# A minibinder against a universal stress protein

The target was a universal stress protein from Oxalobacteraceae.

Target sequence: MFDTILWPVDGSPRSFEPMAAVINLAQLSRATVVVLSIAEPRLYRAADAETLASGDIVELAHLNTAKHDVSAIRRAVQAAGVACEDMVALSASPSAEIVNVARRRGCDLIVMATRGKLGLIESLLSPSCTQEVVAASPVPVLIIP

Starting binder: MKVYQTKIRFKSKKSGSWRDLIVANKHKKMSSSKLDLFVEVFYKLLNGDDYEVTIETELKDLN

Predicted complex (target, then binder):
Amino acid sequence: MFDTILWPVDGSPRSFEPMAAVINLAQLSRATVVVLSIAEPRLYRAADAETLASGDIVELAHLNTAKHDVSAIRRAVQAAGVACEDMVALSASPSAEIVNVARRRGCDLIVMATRGKLGLIESLLSPSCTQEVVAASPVPVLIIP
Amino acid sequence: MKVYQTKIRFKSKKSGSWRDLIVANKHKKMSSSKLDLFVEVFYKLLNGDDYEVTIETELKDLN
């Protein structure tokens, strides 16, 4: 079965939908869950000098929000009797960081909620981050549309 | 690069609506025991309707 399951989240309501499935998978496998949130750096462009000066404050707020999100998820998973660790990372490439964490933590499954987004313009198959993770991952990726 | 993609489709026999799971595994097909685990977990979450489950695996090139 699985030993360590990596579950990336982005704070959107959609990214939390797999919680019951992740918990059940971990219970049946006796796996540890690693819940990961990735904060992306923001780069402001020149039209607003005051916005440039506040860039560090915006990035810190994103990191704090990510910390609150993963802590709440970890507590809910732990309340269901599942071993769980939380992580926050700062990265300009979420897909690369997901794969890097899977390697470093010895994860044997990545679980990603993804939705072929509204409108006919988006690919029906996957968002670009999920595709990049699939292409680079050393382990299976379970995709929950 | 080649990736095995397995689609697990749960289709309600009553309404015909459906939901898919996709498992991507780069070097080999996902084992049937692990696929059965995914089916077991998600079937229970679908609240007891009678569902037809189909499993299809495809080998895809990613560039």

Every structure and outcome here came from a prediction model, and real binding may differ.

## The binder's helix

Trial 1 changed the binder's leucine 37 to methionine and glutamate 40 to methionine. Both had touched target Leu28, and Leu37 also met target Phe2 and Leu25. Bottom line on this pair: predicted binding was unaffected. Met37 kept those neighbors and added target Met1, probably one greasy chain standing in for another, while Met40 only grazed Leu28. Only improvements were carried forward, so the starting design remained the baseline.

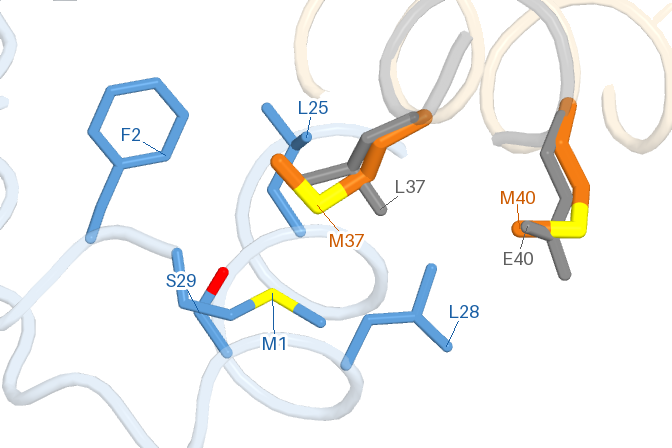
Leucine 37 and glutamate 40 to methionine near target Phe2, Leu25 and Leu28, with old side chains gray, new ones orange and target residues blue. Throughout, dashed lines are the polar contacts of just the one model drawn; the text counts only contacts that most of the models share.

Trial 2 swapped lysine 34 to glutamine, against target Phe2, and leucine 45 to threonine, against target Ala20 and Ala21. Computationally, this binder bound comparably to the baseline. Both new residues kept the old contacts, suggesting that neither the charge at 34 nor the bulk at 45 was essential.

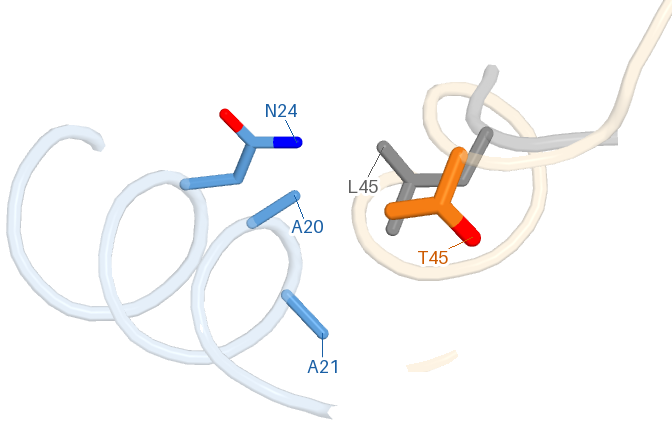
Leucine 45 to threonine near target Ala20, Ala21 and Asn24.

Trial 3 again took glutamate 40 to methionine, beside target Leu28, adding phenylalanine 42 to methionine, where the ring had touched target Ala21, Leu142 and Ile144. I'd call the pair neutral for predicted binding. Met40 rested on Leu28, while Met42 made no lasting contact. Perhaps the binder's Lys44 compensated by reaching target Asn24.

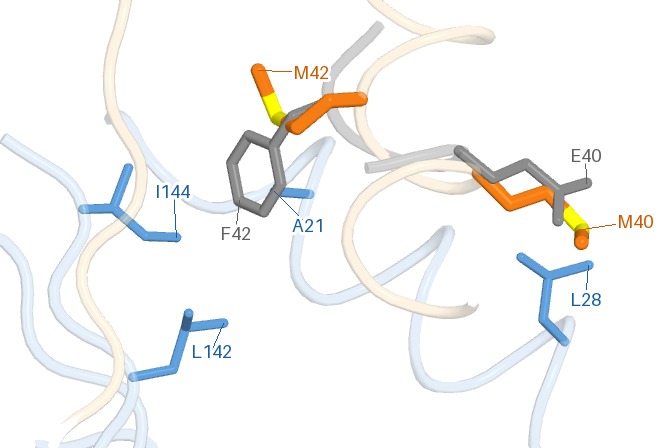
Phenylalanine 42 and glutamate 40 to methionine near target Ala21, Leu28, Leu142 and Ile144.

## The pairing strand and its neighbors

Trial 4 changed leucine 21 to phenylalanine, against target Ile144, and lysine 26 to isoleucine, removing a hydrogen bond to the backbone of target Ala135. The variant showed unchanged binding in the model. Phe21 still met Ile144, and Ile26 lay against Ala135, so nonpolar contact may have replaced the bond.

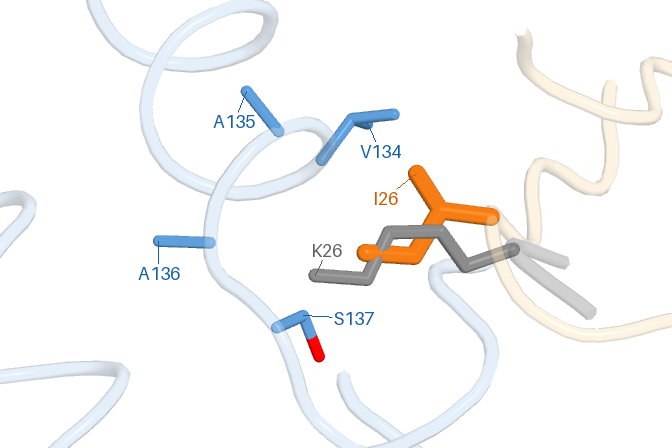
Lysine 26 to isoleucine beside target Val134 through Ser137.

Trial 5 swapped alanine 24 to glycine and leucine 62 to tyrosine. Ala24 had touched target Val134 and bonded backbone to backbone with target Val141; Leu62 had touched target Ala135. Bearing these swaps, the binder was predicted to bind just as strongly. Gly24 lost Val134 but kept the bond, which needs no side chain. Tyr62 spread across target Gln131, Val134 and Ala135, possibly offsetting the loss.

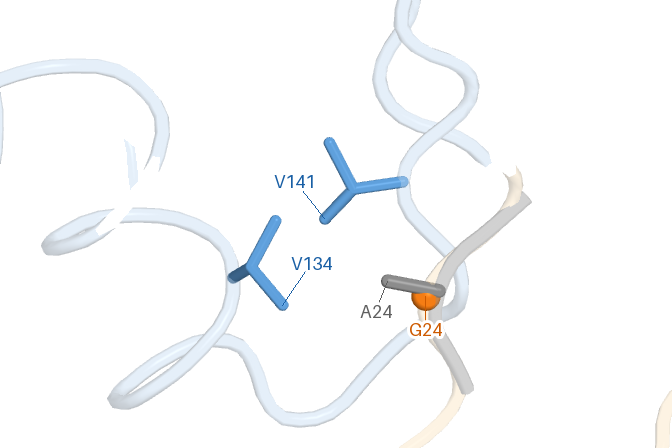
Alanine 24 to glycine near target Val134 and Val141.

Trial 6 took leucine 21 to isoleucine, against target Ile144, and phenylalanine 38 to isoleucine, amid target Phe2, Leu25, Leu109 and Leu142. The bottom line was improved predicted binding, and this became the baseline. Ile21 only brushed the target's strand, and Ile38 kept just Phe2 and Leu142, although the binder's Met30 gained target Phe2 and its Arg19 reached target Arg115. These contacts did not clearly explain the gain or single out either swap.

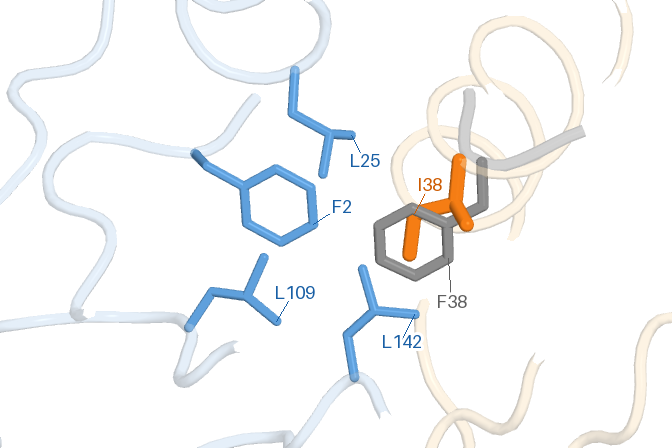
Phenylalanine 38 to isoleucine among target Phe2, Leu25, Leu109 and Leu142.

Trial 7 changed isoleucine 22 to phenylalanine and lysine 26 to arginine. Ile22 had touched target Ile143 and paired with its backbone, while Lys26 had bonded to target Ala135. Computationally, this binder compared very unfavorably with the baseline. The binder shifted: its Ile21 took over the Ile143 bond, Phe22 moved to target Pro140 and Leu142, and Arg26 only skimmed Pro140. The strand had apparently slipped out of register by one residue.

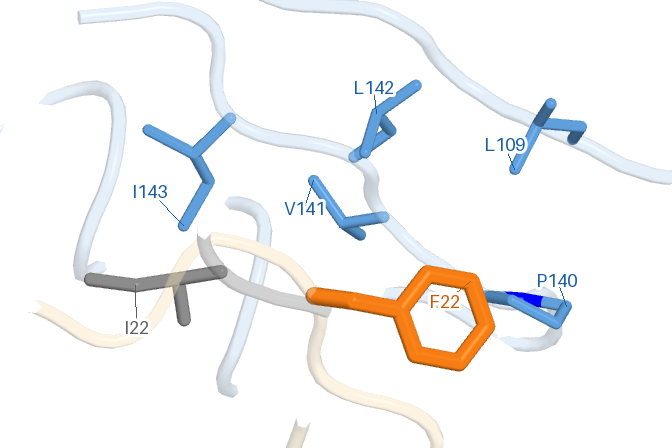
Isoleucine 22 to phenylalanine near target Pro140, Leu142 and Ile143.

Trial 8 again swapped isoleucine 22 to phenylalanine, at target Ile143, now with valine 41 to alanine, against target Ala21, Asn24 and Leu25. I'd call this pair a winner for predicted binding, and it became the baseline. Phe22 kept the backbone pairing and added target Pro145. Ala41 touched Asn24 and Leu25, and its backbone hydrogen-bonded to Asn24, perhaps because a smaller residue let the helix settle closer. Credit could not be divided, but Phe22 evidently did not force the earlier slip.

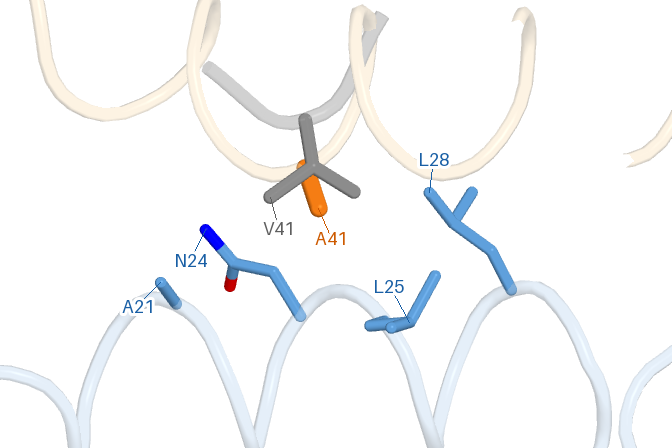
Valine 41 to alanine near target Ala21, Asn24 and Leu25.

Trial 9 changed valine 23 to glutamate and alanine 41 to leucine. Val23 had grazed target Pro140 through Leu142, and Ala41 had sat against target Asn24 and Leu25. The variant showed much poorer modelled binding. Leu41 kept those neighbors but lost the Asn24 bond, and the strand slipped, pairing Glu23 with target Val141. Either crowding at 41 or charge beside a nonpolar strand could have been responsible.

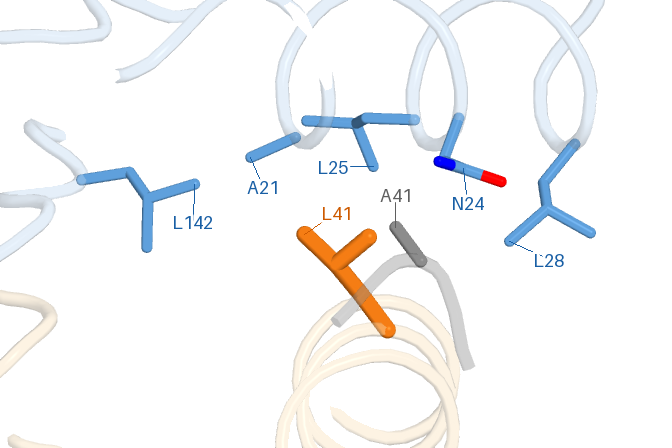
Alanine 41 to leucine near target Asn24, Leu25 and Leu28.

Trial 10 swapped arginine 19 to tyrosine, in faint contact with target Ile144, and lysine 26 to glutamine, at target Ala135. With these swaps, the binder was expected to bind far less strongly. Tyr19 met target Pro145, Gln26 bonded to the backbone of target Pro138, and the strand slipped again. Losing the hold on Ala135 may have let it slide.

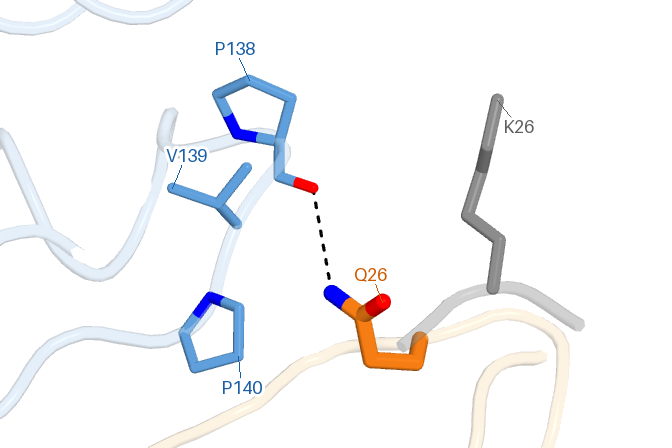
Lysine 26 to glutamine near target Pro138 through Pro140, with the old binder laid onto the new pose.

## Across the helix, strand and loop

Trial 11 took asparagine 25 to alanine, against target Pro140, and lysine 34 to glutamine, against target Phe2. Bottom line: predicted binding held steady. Both contacts survived, suggesting they did not depend on the original polar tips.

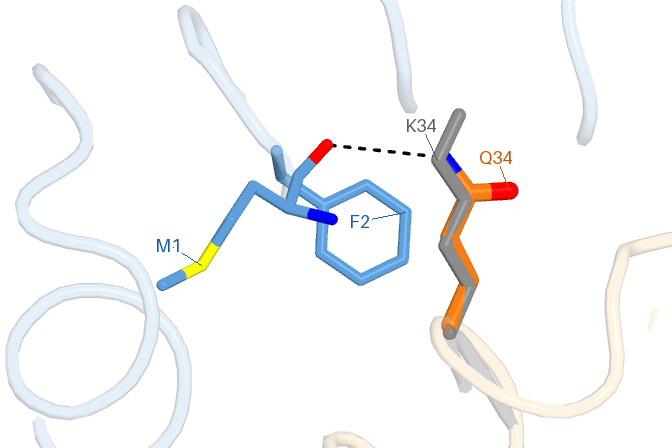
Lysine 34 to glutamine near target Met1 and Phe2.

Trial 12 changed arginine 19 to leucine, near target Ile144, and alanine 41 to glutamate, against target Asn24 and Leu25. In the computation, this binder fell far below the baseline. Leu19 found no stable partner. Glu41 kept alanine's contacts and added target Ala21, but the binder's Ile38 lost target Leu25 and its Ile21 lost Ile144. A bulky charge probably suited this largely nonpolar spot poorly, though losing Arg19 may also have mattered.

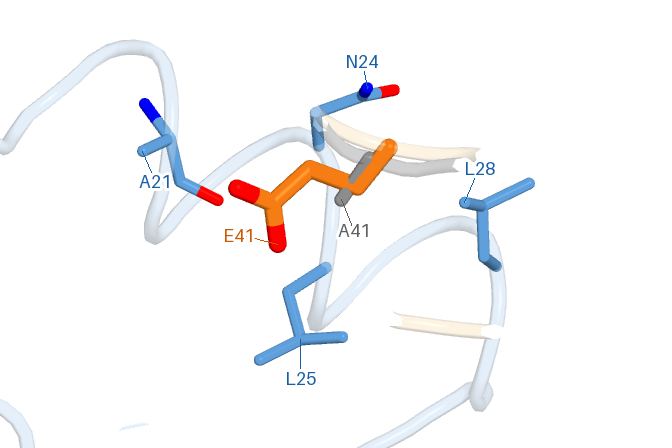
Alanine 41 to glutamate near target Ala21, Asn24 and Leu25.

Trial 13 swapped lysine 26 to isoleucine, at target Ala135, and phenylalanine 42 to tyrosine, against target Ala21, Leu142 and Ile144. I'd call these neutral for modelled binding. Tyr42 made only light contact, but Ile26 covered target Val134 and Ala135, and the binder's His27 bonded to the backbone of target Ser137, plausibly keeping the loop anchored.

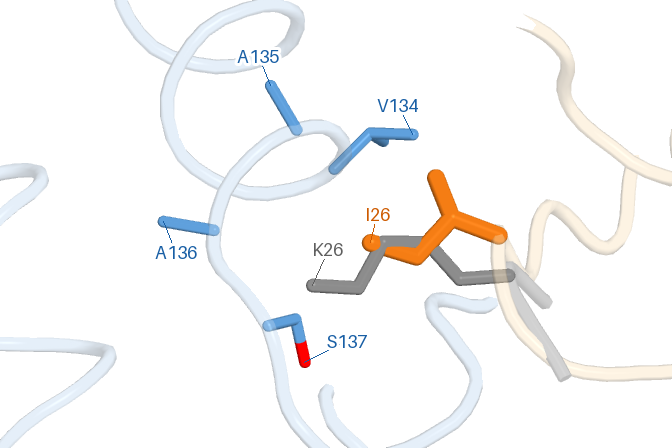
Lysine 26 to isoleucine alongside target Val134 through Ser137.

Trial 14 changed arginine 19 to proline, near target Ile144, and leucine 37 to aspartate, against target Met1, Phe2 and Leu28. The variant showed poorer predicted binding. Pro19 had no consistent contact, and Asp37 lost Phe2 and only brushed the surrounding patch. A short, charged side chain likely covered that greasy surface badly, and proline may have disturbed the binder's strand.

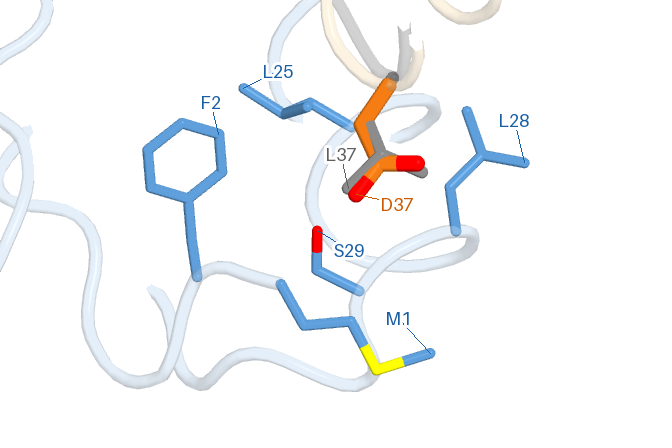
Leucine 37 to aspartate near target Met1, Phe2, Leu25 and Leu28.

Trial 15 swapped lysine 26 to arginine, at target Ala135, and leucine 37 to phenylalanine, against target Met1, Phe2 and Leu28. Carrying both, the binder was predicted to bind much less strongly. Phe37 added target Leu25 and Ser29, but Arg26 left Ala135 and the strand slipped. Both Arg26 variants had now slipped, making arginine the likelier cause, although it was never tried alone.

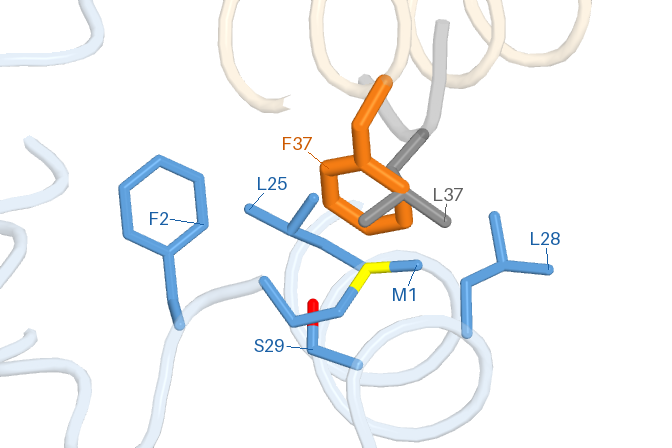
Leucine 37 to phenylalanine among target Met1, Phe2, Leu25, Leu28 and Ser29.

Trial 16 took lysine 26 to valine, at target Ala135, and lysine 34 to tyrosine, against target Phe2. The bottom line was no real change in predicted binding. Val26 leaned on target Val134, apparently enough to hold the loop, while Tyr34 kept Phe2 and bonded to the backbone of target Met1.

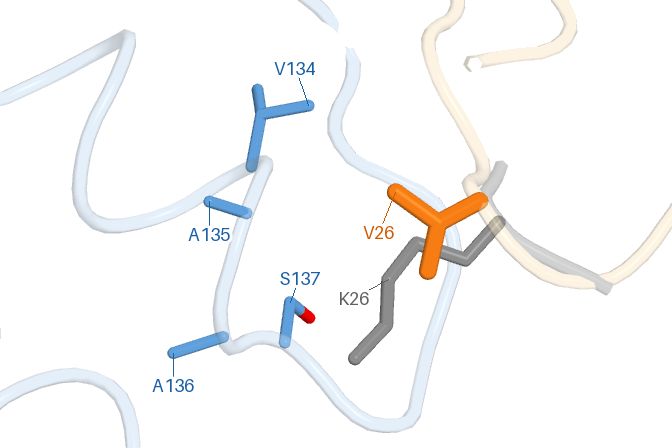
Lysine 26 to valine beside target Val134 through Ser137.

## What this target wants

The best design came from trial 8, carrying Ile21, Phe22, Ile38 and Ala41, and its predicted binding was better than the starting design's.

Final binder: MKVYQTKIRFKSKKSGSWRDIFVANKHKKMSSSKLDLIVEAFYKLLNGDDYEVTIETELKDLN

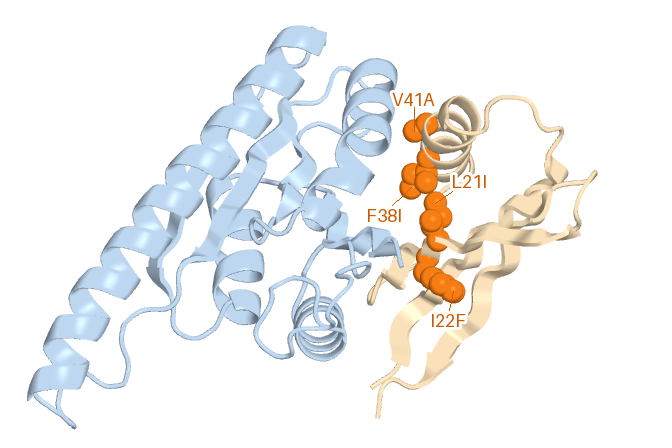
The final complex, with the target pale blue, the binder pale orange and the side chains that differ from the start as orange spheres.

The predictions favored a strand held in register, with binder positions 22 and 24 paired to the backbones of target Ile143 and Val141, and nonpolar side chains at 21 and 22. At binder position 26, they favored lysine or a branched nonpolar residue against target Val134 or Ala135.

On the binder's helix, they favored leucine or methionine at 37 and isoleucine at 38, covering the greasy patch around target Phe2, and a small residue at 41 facing target Asn24 and Leu25. Binder positions 25, 34, 40, 42, 45 and 62 tolerated the alternatives tried.

The predictions counted against arginine or glutamine at 26, glutamate at 23, aspartate at 37, leucine or glutamate at 41, and replacing Arg19. Every swap came with a partner, so each of these preferences remains an inference.